Fitting a minibinder to a 2'-5' RNA ligase superfamily protein

How can a small helical binder cover exposed aromatic and proline rings while accommodating the charged side chains around them? This site on a 2'-5' RNA ligase superfamily protein poses that problem, largely on loops. All structures and binding outcomes here come from computation, and none has been measured.

Target: MFTTAAPQIAQGTHQREEPPKAGGRWPLSVVLRPPQDCALAHALDALTTDAAALAGPGHWETGQLGSAHLTVRALEPRRDVIPPGDPTLTRYQSALHRATKASTWPVRFQVTGLTLTPGTVMACAKPLDPFLFSSRLTTELGPDAWYEPEPRDIWYLNLLHFTTDIAKPDELIDWVAARRHLAVGTTTIAVPELVRADHHAGPRPHMRLTPVRAL

Starting binder, 65 residues: NEAMREMMEKLRKYIKETEDPAIRAAFENMLAFLEQAEKNKESERFIEKLLRKIERFVRKYEEAQ

Predicted complex (target, then binder):
């Protein structure tokens, strides 16, 4: 992961995220979000600011307060409009409810260090207790799990998504390399959320996650 | 895209044939996303990734028949 991504970033051949559109990469997803007032959320926000300063303008600051999240799974490609009473959304929410009820809450995650992917600066995470919600959700979804048929077993929070050239690529690589085992902290998360993503432009661009409700 | 159209035809066939309502609903959902991707002229990279996910599900269905 790091050893593959670092040469790409150094050479400017890294992945560049594009604005979302219908059917795009920003799928309807189930996520876990650190509470905005917890110490971990503030630590991730600070790390995101530092990474963005090295990467330069235009990158998405996904690790900022209110945006940082762990993705439990994606469900389907992004839809621009989800009609009221959508039967597929209703099935997702029923599966989510059953898996949530069958699982232990709150859950605890530890952020154990930073890494690079070809498209991101990423914070690595692990559960502090057995975390069976992911596999239970996959089971409850049944055929509706087609978009990701295997439950995830690797956990992370993206800090930065690359969208353009990286201003100081070697400095960013060295900055992340020094933080591969940075014990950033822990977070306690009480509830999973079904969310959609919308691009939010501004001085700290990001994908804003909005809870989705079936009627 | 020829691969996308072939998959859409296969999904339409399986929607008619399958006896499992949950599997039929998943096929209908997959077909809807392929139709949306074609209408919106999605990139080849996105279509290839979506097709790969659908092919995986379809292969598992076919093996169970």
């Amino acid at each position: 992961m790091f050893t593959t991504a670092a040469p790409q970033i150094a050479q400017g051949t890294h992945q560049r995220e594009e604005p979302p559109k219908a059917g795009g990469r920003w799928p309807l997803s189930v996520v876990l979000r650190p509470p905005q007032d917890c110490a971990l959320a503030h630590a991730l926000d600070a790390l995101t600011t530092d990474a963005a300063a090295l990467a330069g303008p235009g990158h998405w600051e996904t690790g900022q307060l209110g945006s940082a999240h762990l993705t439990v799974r994606a469900l389907e490609p992004r839809r621009d409009v989800i009609p009221p009473g959508d039967p597929t959304l209703t099935r997702y929410q029923s599966a989510l409810h059953r898996a949530t009820k069958a699982s232990t809450w709150p859950v605890r995650f530890q952020v154990t260090g930073l890494t690079l992917t070809p498209g991101t600066v990423m914070a690595c995470a692990k559960p502090l207790d057995p975390f069976l919600f992911s596999s239970r959700l996959t089971t409850e979804l049944g055929p509706d799990a087609w978009y990701e048929p295997e439950p995830r077993d690797i956990w992370y929070l993206n800090l930065l998504h690359f969208t353009t050239d990286i201003a100081k690529p070697d400095e960013l690589i060295d900055w992340v390399a020094a933080r591969r085992h940075l014990a950033v902290g822990t977070t306690t998360i009480a509830v999973p959320e079904l969310v959609r993503a919308d691009h939010h432009a501004g001085p700290r661009p990001h994908m804003r996650l909005t809870p989705v409700r079936a009627l | 895209n020829e691969a996308m159209r072939e998959m859409m035809e296969k999904l339409r066939k399986y929607i008619k044939e399958t006896e499992d309502p949950a599997i039929r609903a998943a096929f209908e959902n997959m077909l809807a996303f392929l139709e949306q991707a074609e209408k919106n002229k999605e990139s080849e990279r996105f279509i290839e990734k979506l097709l790969r996910k659908i092919e995986r599900f379809v292969r598992k269905y076919e093996e169970a028949q």

Each step makes a mutation in the working design, the best binder so far, and is judged against it. Only improvements carry forward.

Problem 1. Binder L50, on helix 3, rests against target W146. What does L50K do?

Solution. It ranks worse. The binder adopts a different pose, with K50 forming a salt bridge to target D153. A charge probably suits the tryptophan surface less well than leucine does.

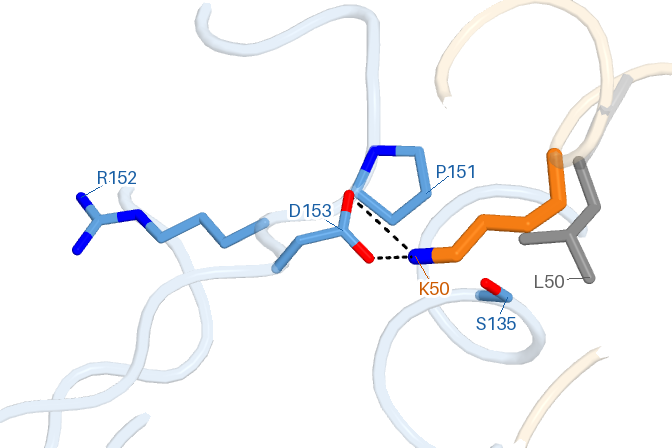
L50K near target R152 and D153, with the old binder laid onto the new pose (old side chain gray, new orange, target residues blue). In every panel, a dashed line is a polar contact in that particular model; the description keeps to bonds found in a majority of the models.

Problem 2. On helix 2, F33 contacts target E76, P77, R79 and W146. How does F33L fare?

Solution. It underperforms in silico. L33 keeps those contacts except R79. Binder N29 gains a hydrogen bond to target E76, while binder E42 loses its salt bridge to target K21. A flat ring may fit here better than a branched chain.

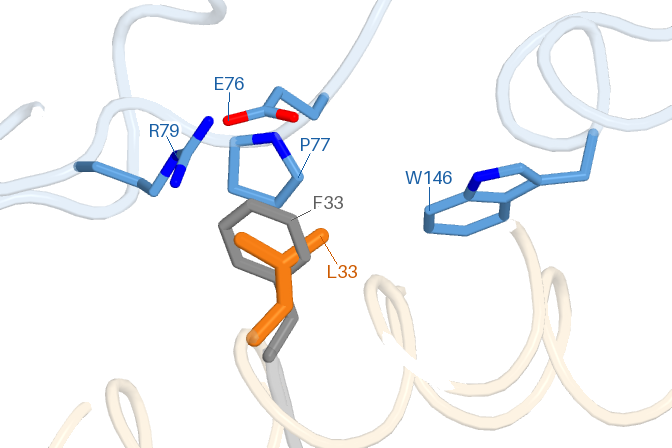
F33L with target E76, P77, R79 and W146.

Problem 3. R45, on helix 3, has no lasting contact with the target. What follows from R45L?

Solution. The ranking hardly moves. Leucine also finds no steady partner, which likely explains why.

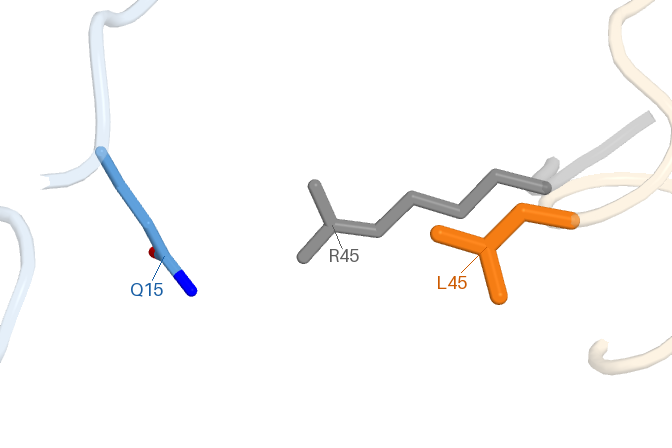
R45L with target Q15.

Problem 4. A25, on helix 2, only grazes target R91. What is the effect of A25G?

Solution. It is predicted to stabilize the complex and joins the working design. G25 also just brushes R91, so contacts do not explain the gain. Glycine usually costs helix stability, but it might allow a closer approach here.

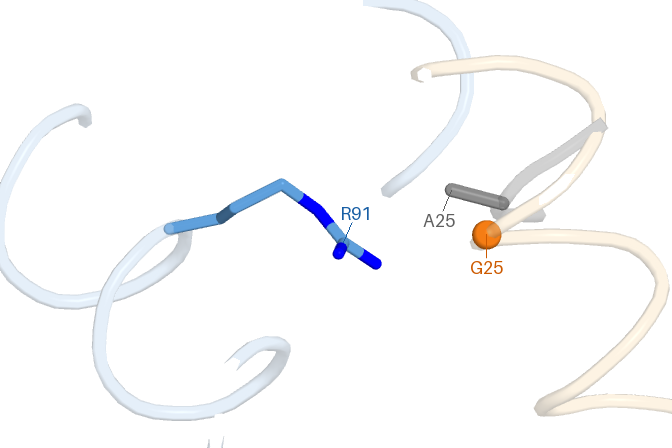
A25G beside target R91.

Problem 5. With G25 in place, F33 touches target E76, P77 and R79. How does F33L do in this background?

Solution. The mutant is predicted to bind worse. L33 meets target P77 and W146 but loses E76 and R79. A new contact between binder L50 and target P77 apparently does not compensate.

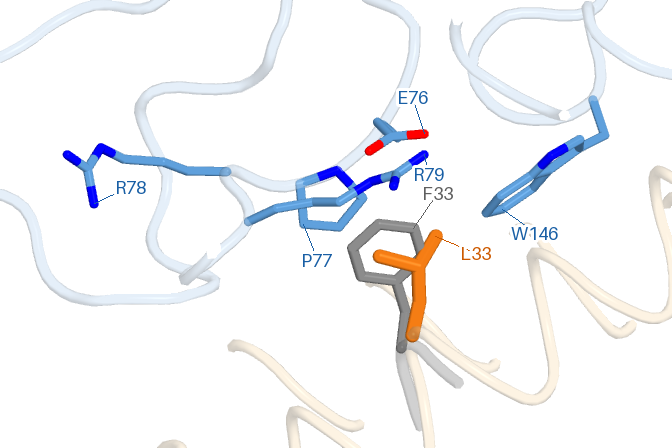
F33L among target E76, P77, R79 and W146.

Problem 6. F57, on helix 3, lies against target P143 and W146. What happens with F57H?

Solution. Predicted binding diminishes sharply, although H57 keeps both contacts and adds a hydrogen bond to the P143 backbone. Burying a smaller, polar ring may cost more than that bond returns.

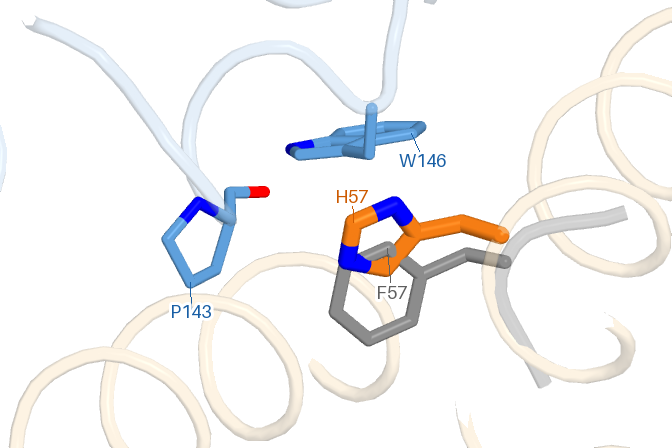
F57H with target P143 and W146.

Problem 7. F57Y adds a hydroxyl to that same ring beside target P143 and W146. How does it rank?

Solution. It ranks worse. The partners are unchanged and offer no explanation, but together with histidine, tyrosine suggests that this patch prefers a wholly nonpolar ring.

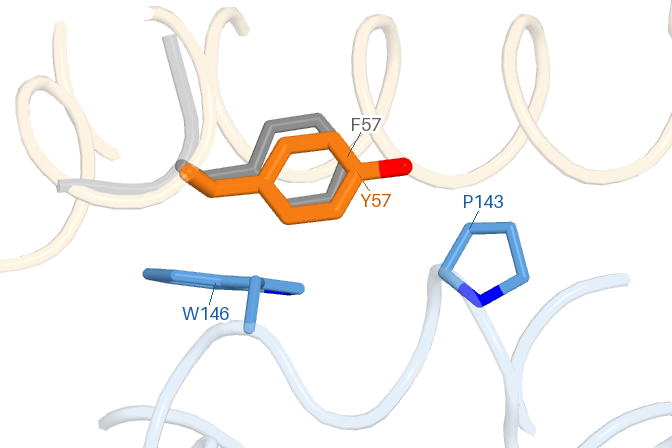
F57Y with target P143 and W146.

Problem 8. I54, on helix 3, leans on target W146. What comes of shortening it with I54V?

Solution. Valine outperforms isoleucine in silico and is kept alongside G25. V54 scarcely reaches W146, so the benefit may come from leaving the tryptophan or nearby binder residues more room.

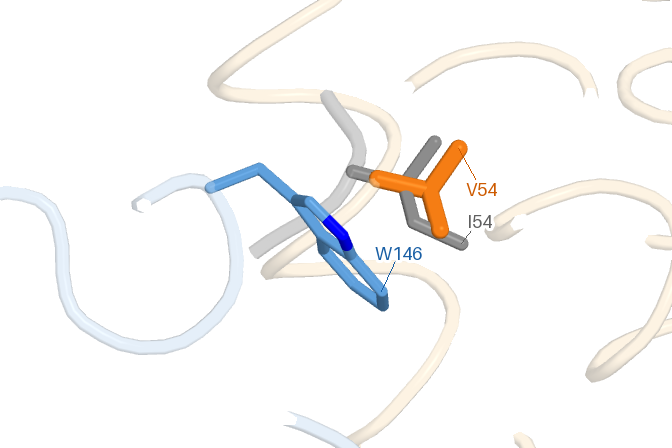
I54V beside target W146.

Problem 9. Binder A22, on helix 2, touches target P143. What does A22W change?

Solution. Predicted binding stays about level, so alanine remains. W22 spreads over target E140, L141, G142 and P143, and hydrogen bonds to D144 and the L141 backbone. The extra contacts bring no evident benefit.

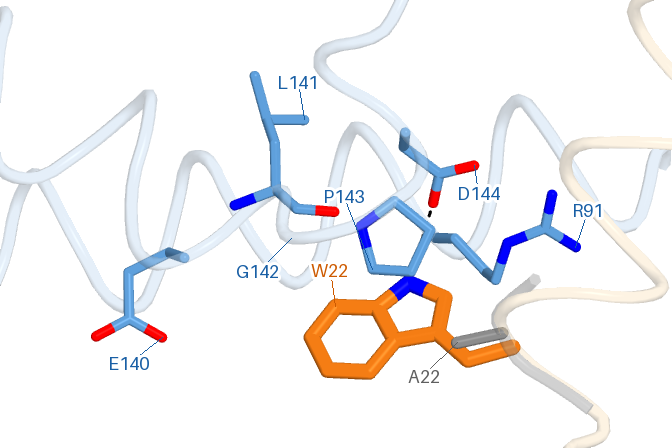
A22W with target R91 and E140 through D144.

Problem 10. In the design carrying A25G+I54V, F33 still contacts target E76, P77 and R79. What does F33L do now?

Solution. It ranks far worse. In the resulting pose, L33 sits against target L132, away from its former partners. The ring may help hold the binder in position.

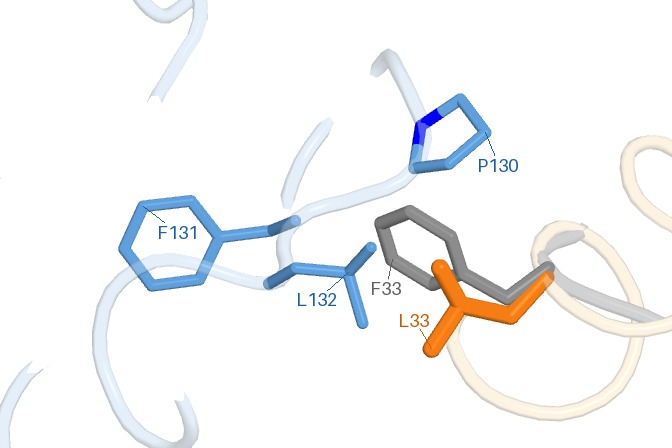
F33L near target P130, F131 and L132, with the old binder laid onto the new pose.

Problem 11. I23, on helix 2, sits against target P143. How does the complex respond to I23W?

Solution. The mutation is predicted to destabilize it greatly. W23 still touches P143, but contacts shift elsewhere: binder K53 loses its packing with target W146, and binder F57 replaces R56 against target P149. The bulky ring probably disturbs how the helices sit.

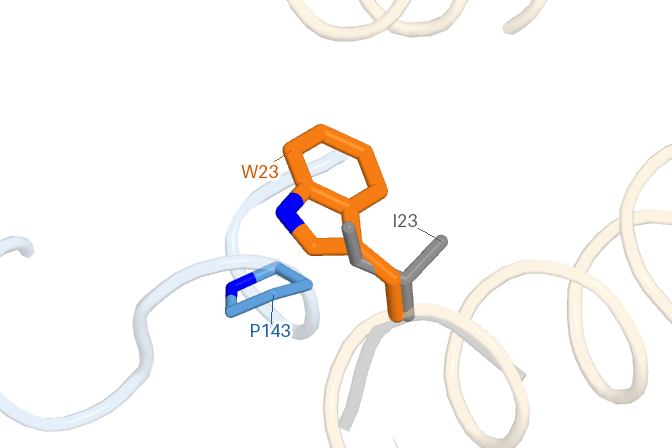
I23W beside target P143.

Problem 12. Q36, on helix 2, touches target A22, R79 and D80 and hydrogen bonds to the backbone of target R78 and D80. What is the result of Q36M?

Solution. The two designs rank about equally, and glutamine stays. M36 gives up the hydrogen bonds and lies against target A22 and G23, perhaps an even trade.

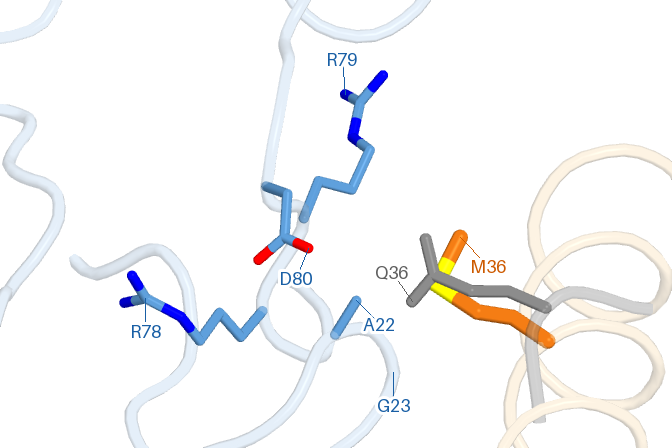
Q36M with target A22, G23 and R78 through D80.

Problem 13. N29, on helix 2, hydrogen bonds to target E76 and Y92. How does N29L compare?

Solution. It is predicted to diminish binding. L29 touches target T88 but makes neither bond, and binder A26 loses contact with target P143. This polar spot seems to need a matching polar group.

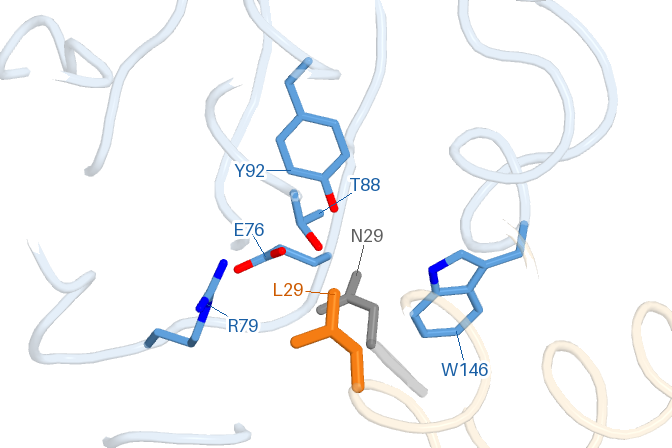
N29L with target E76, T88 and Y92.

Problem 14. Binder A22 still rests on target P143. Where does A22M land?

Solution. It performs much like the working design in silico and is not kept. M22 reaches target R91 as well as P143. As with tryptophan, extra bulk here appears tolerated but unrewarded.

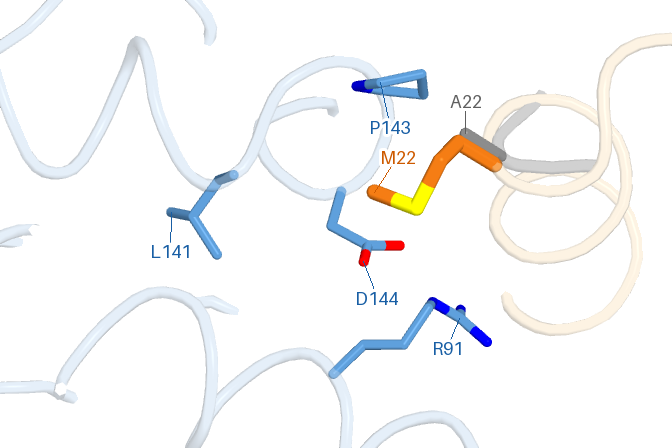
A22M with target R91, L141, P143 and D144.

Problem 15. Binder F33 lies against target E76, P77 and R79. What does F33H do?

Solution. It is predicted to boost binding and enters the working design. H33 stays against E76 and P77 and adds a hydrogen bond to E76. Binder N29 gains contact with target T88, while binder F46 leaves target G23 and G24. Histidine likely preserves the flat shape that leucine lacks while offering the carboxylate a partner.

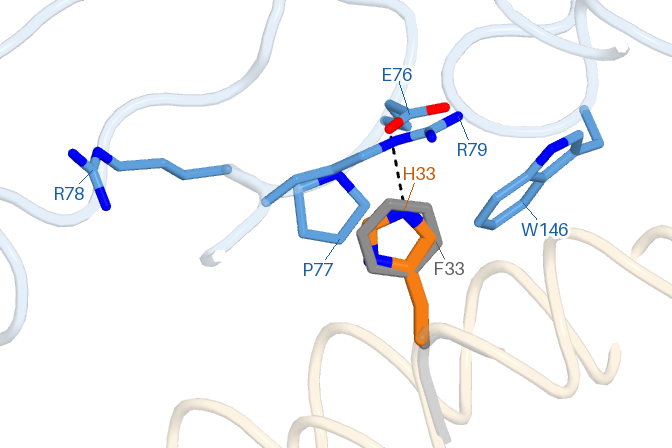
F33H among target E76, P77, R79 and W146.

Problem 16. E42, in a binder loop, forms a salt bridge with target R25. What follows from E42Y?

Solution. The ranking is essentially unchanged, so glutamate remains. Y42 touches target A22 and G23 and hydrogen bonds to that alanine's backbone. These gains may offset the loss of the salt bridge and of binder Q36's bonds to the target backbone.

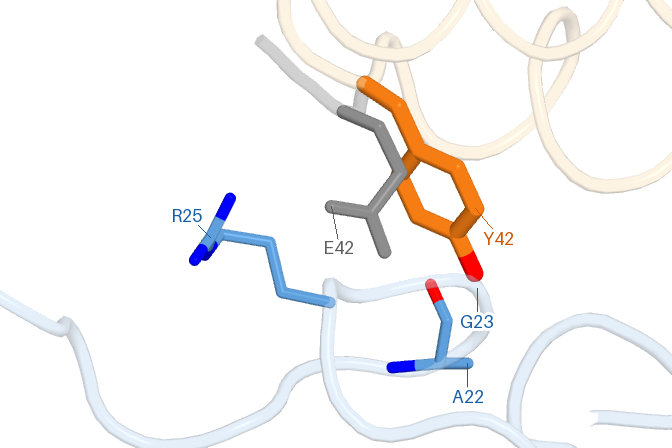
E42Y with target A22, G23 and R25.

Problem 17. Binder N29 hydrogen bonds to target E76 and Y92 and now touches T88. How does N29W fare?

Solution. It underperforms badly in silico. W29 bonds to E76 and contacts target R79 and T88, but loses Y92. Hydrogen bonds from binder G25, H33 and Q36 to target R91, E76 and R78, respectively, also vanish. The large ring probably crowds this polar network.

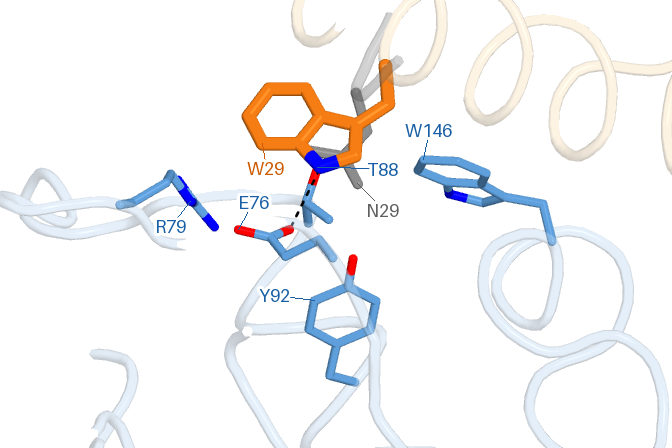
N29W with target E76, R79, T88 and Y92.

Problem 18. E63, near the end of helix 3, has no consistent target partner. What does E63A do?

Solution. It leaves predicted binding about the same and is not kept. A63 makes no steady contact either, so the position likely lies outside the interface.

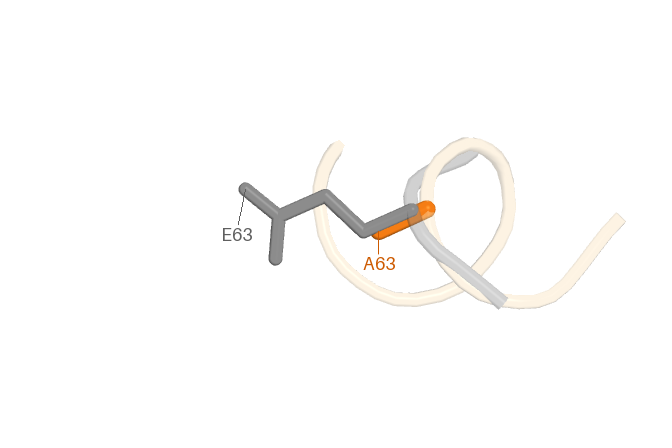
E63A, with no target residue close enough to draw.

The best design overall carries A25G+F33H+I54V. It ranks far better than the start, and its interface is predicted with confidence.

Final binder: NEAMREMMEKLRKYIKETEDPAIRGAFENMLAHLEQAEKNKESERFIEKLLRKVERFVRKYEEAQ

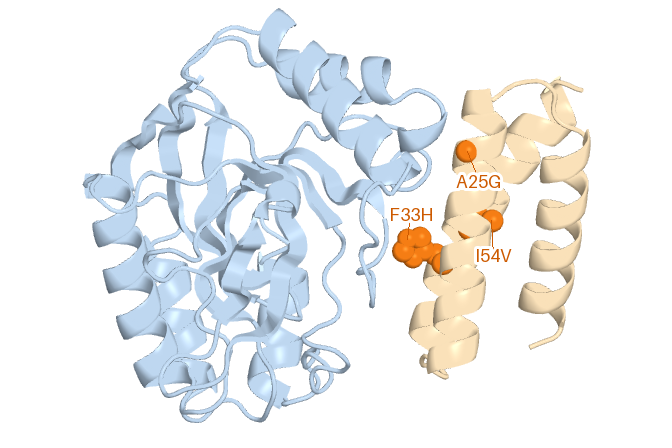
The final complex, with the target pale blue, the binder pale orange and the side chains changed by A25G+F33H+I54V as orange spheres.

The predictions favor a nonpolar cover over target P143 and W146. Binder A22, I23 and A26 meet the proline, M30, L50 and K53 meet the tryptophan, and F57 spans both. Beside them, binder K53 and R56 hydrogen bond to the backbone of target Y147. Smaller residues are favored at two binder positions: valine at 54 and glycine at 25, whose backbone bonds to target R91 in the final model.

Around target E76, the predictions favor compact polar groups: binder N29 bonding to E76 and Y92, and H33 bonding to E76 while its ring rests on P77. They disfavor leucine at binder position 29 or 33, tryptophan at 23 or 29, lysine at 50 and polar rings at 57. The mutations tried at 22, 36, 42, 45 and 63 make little difference, even where they add contacts.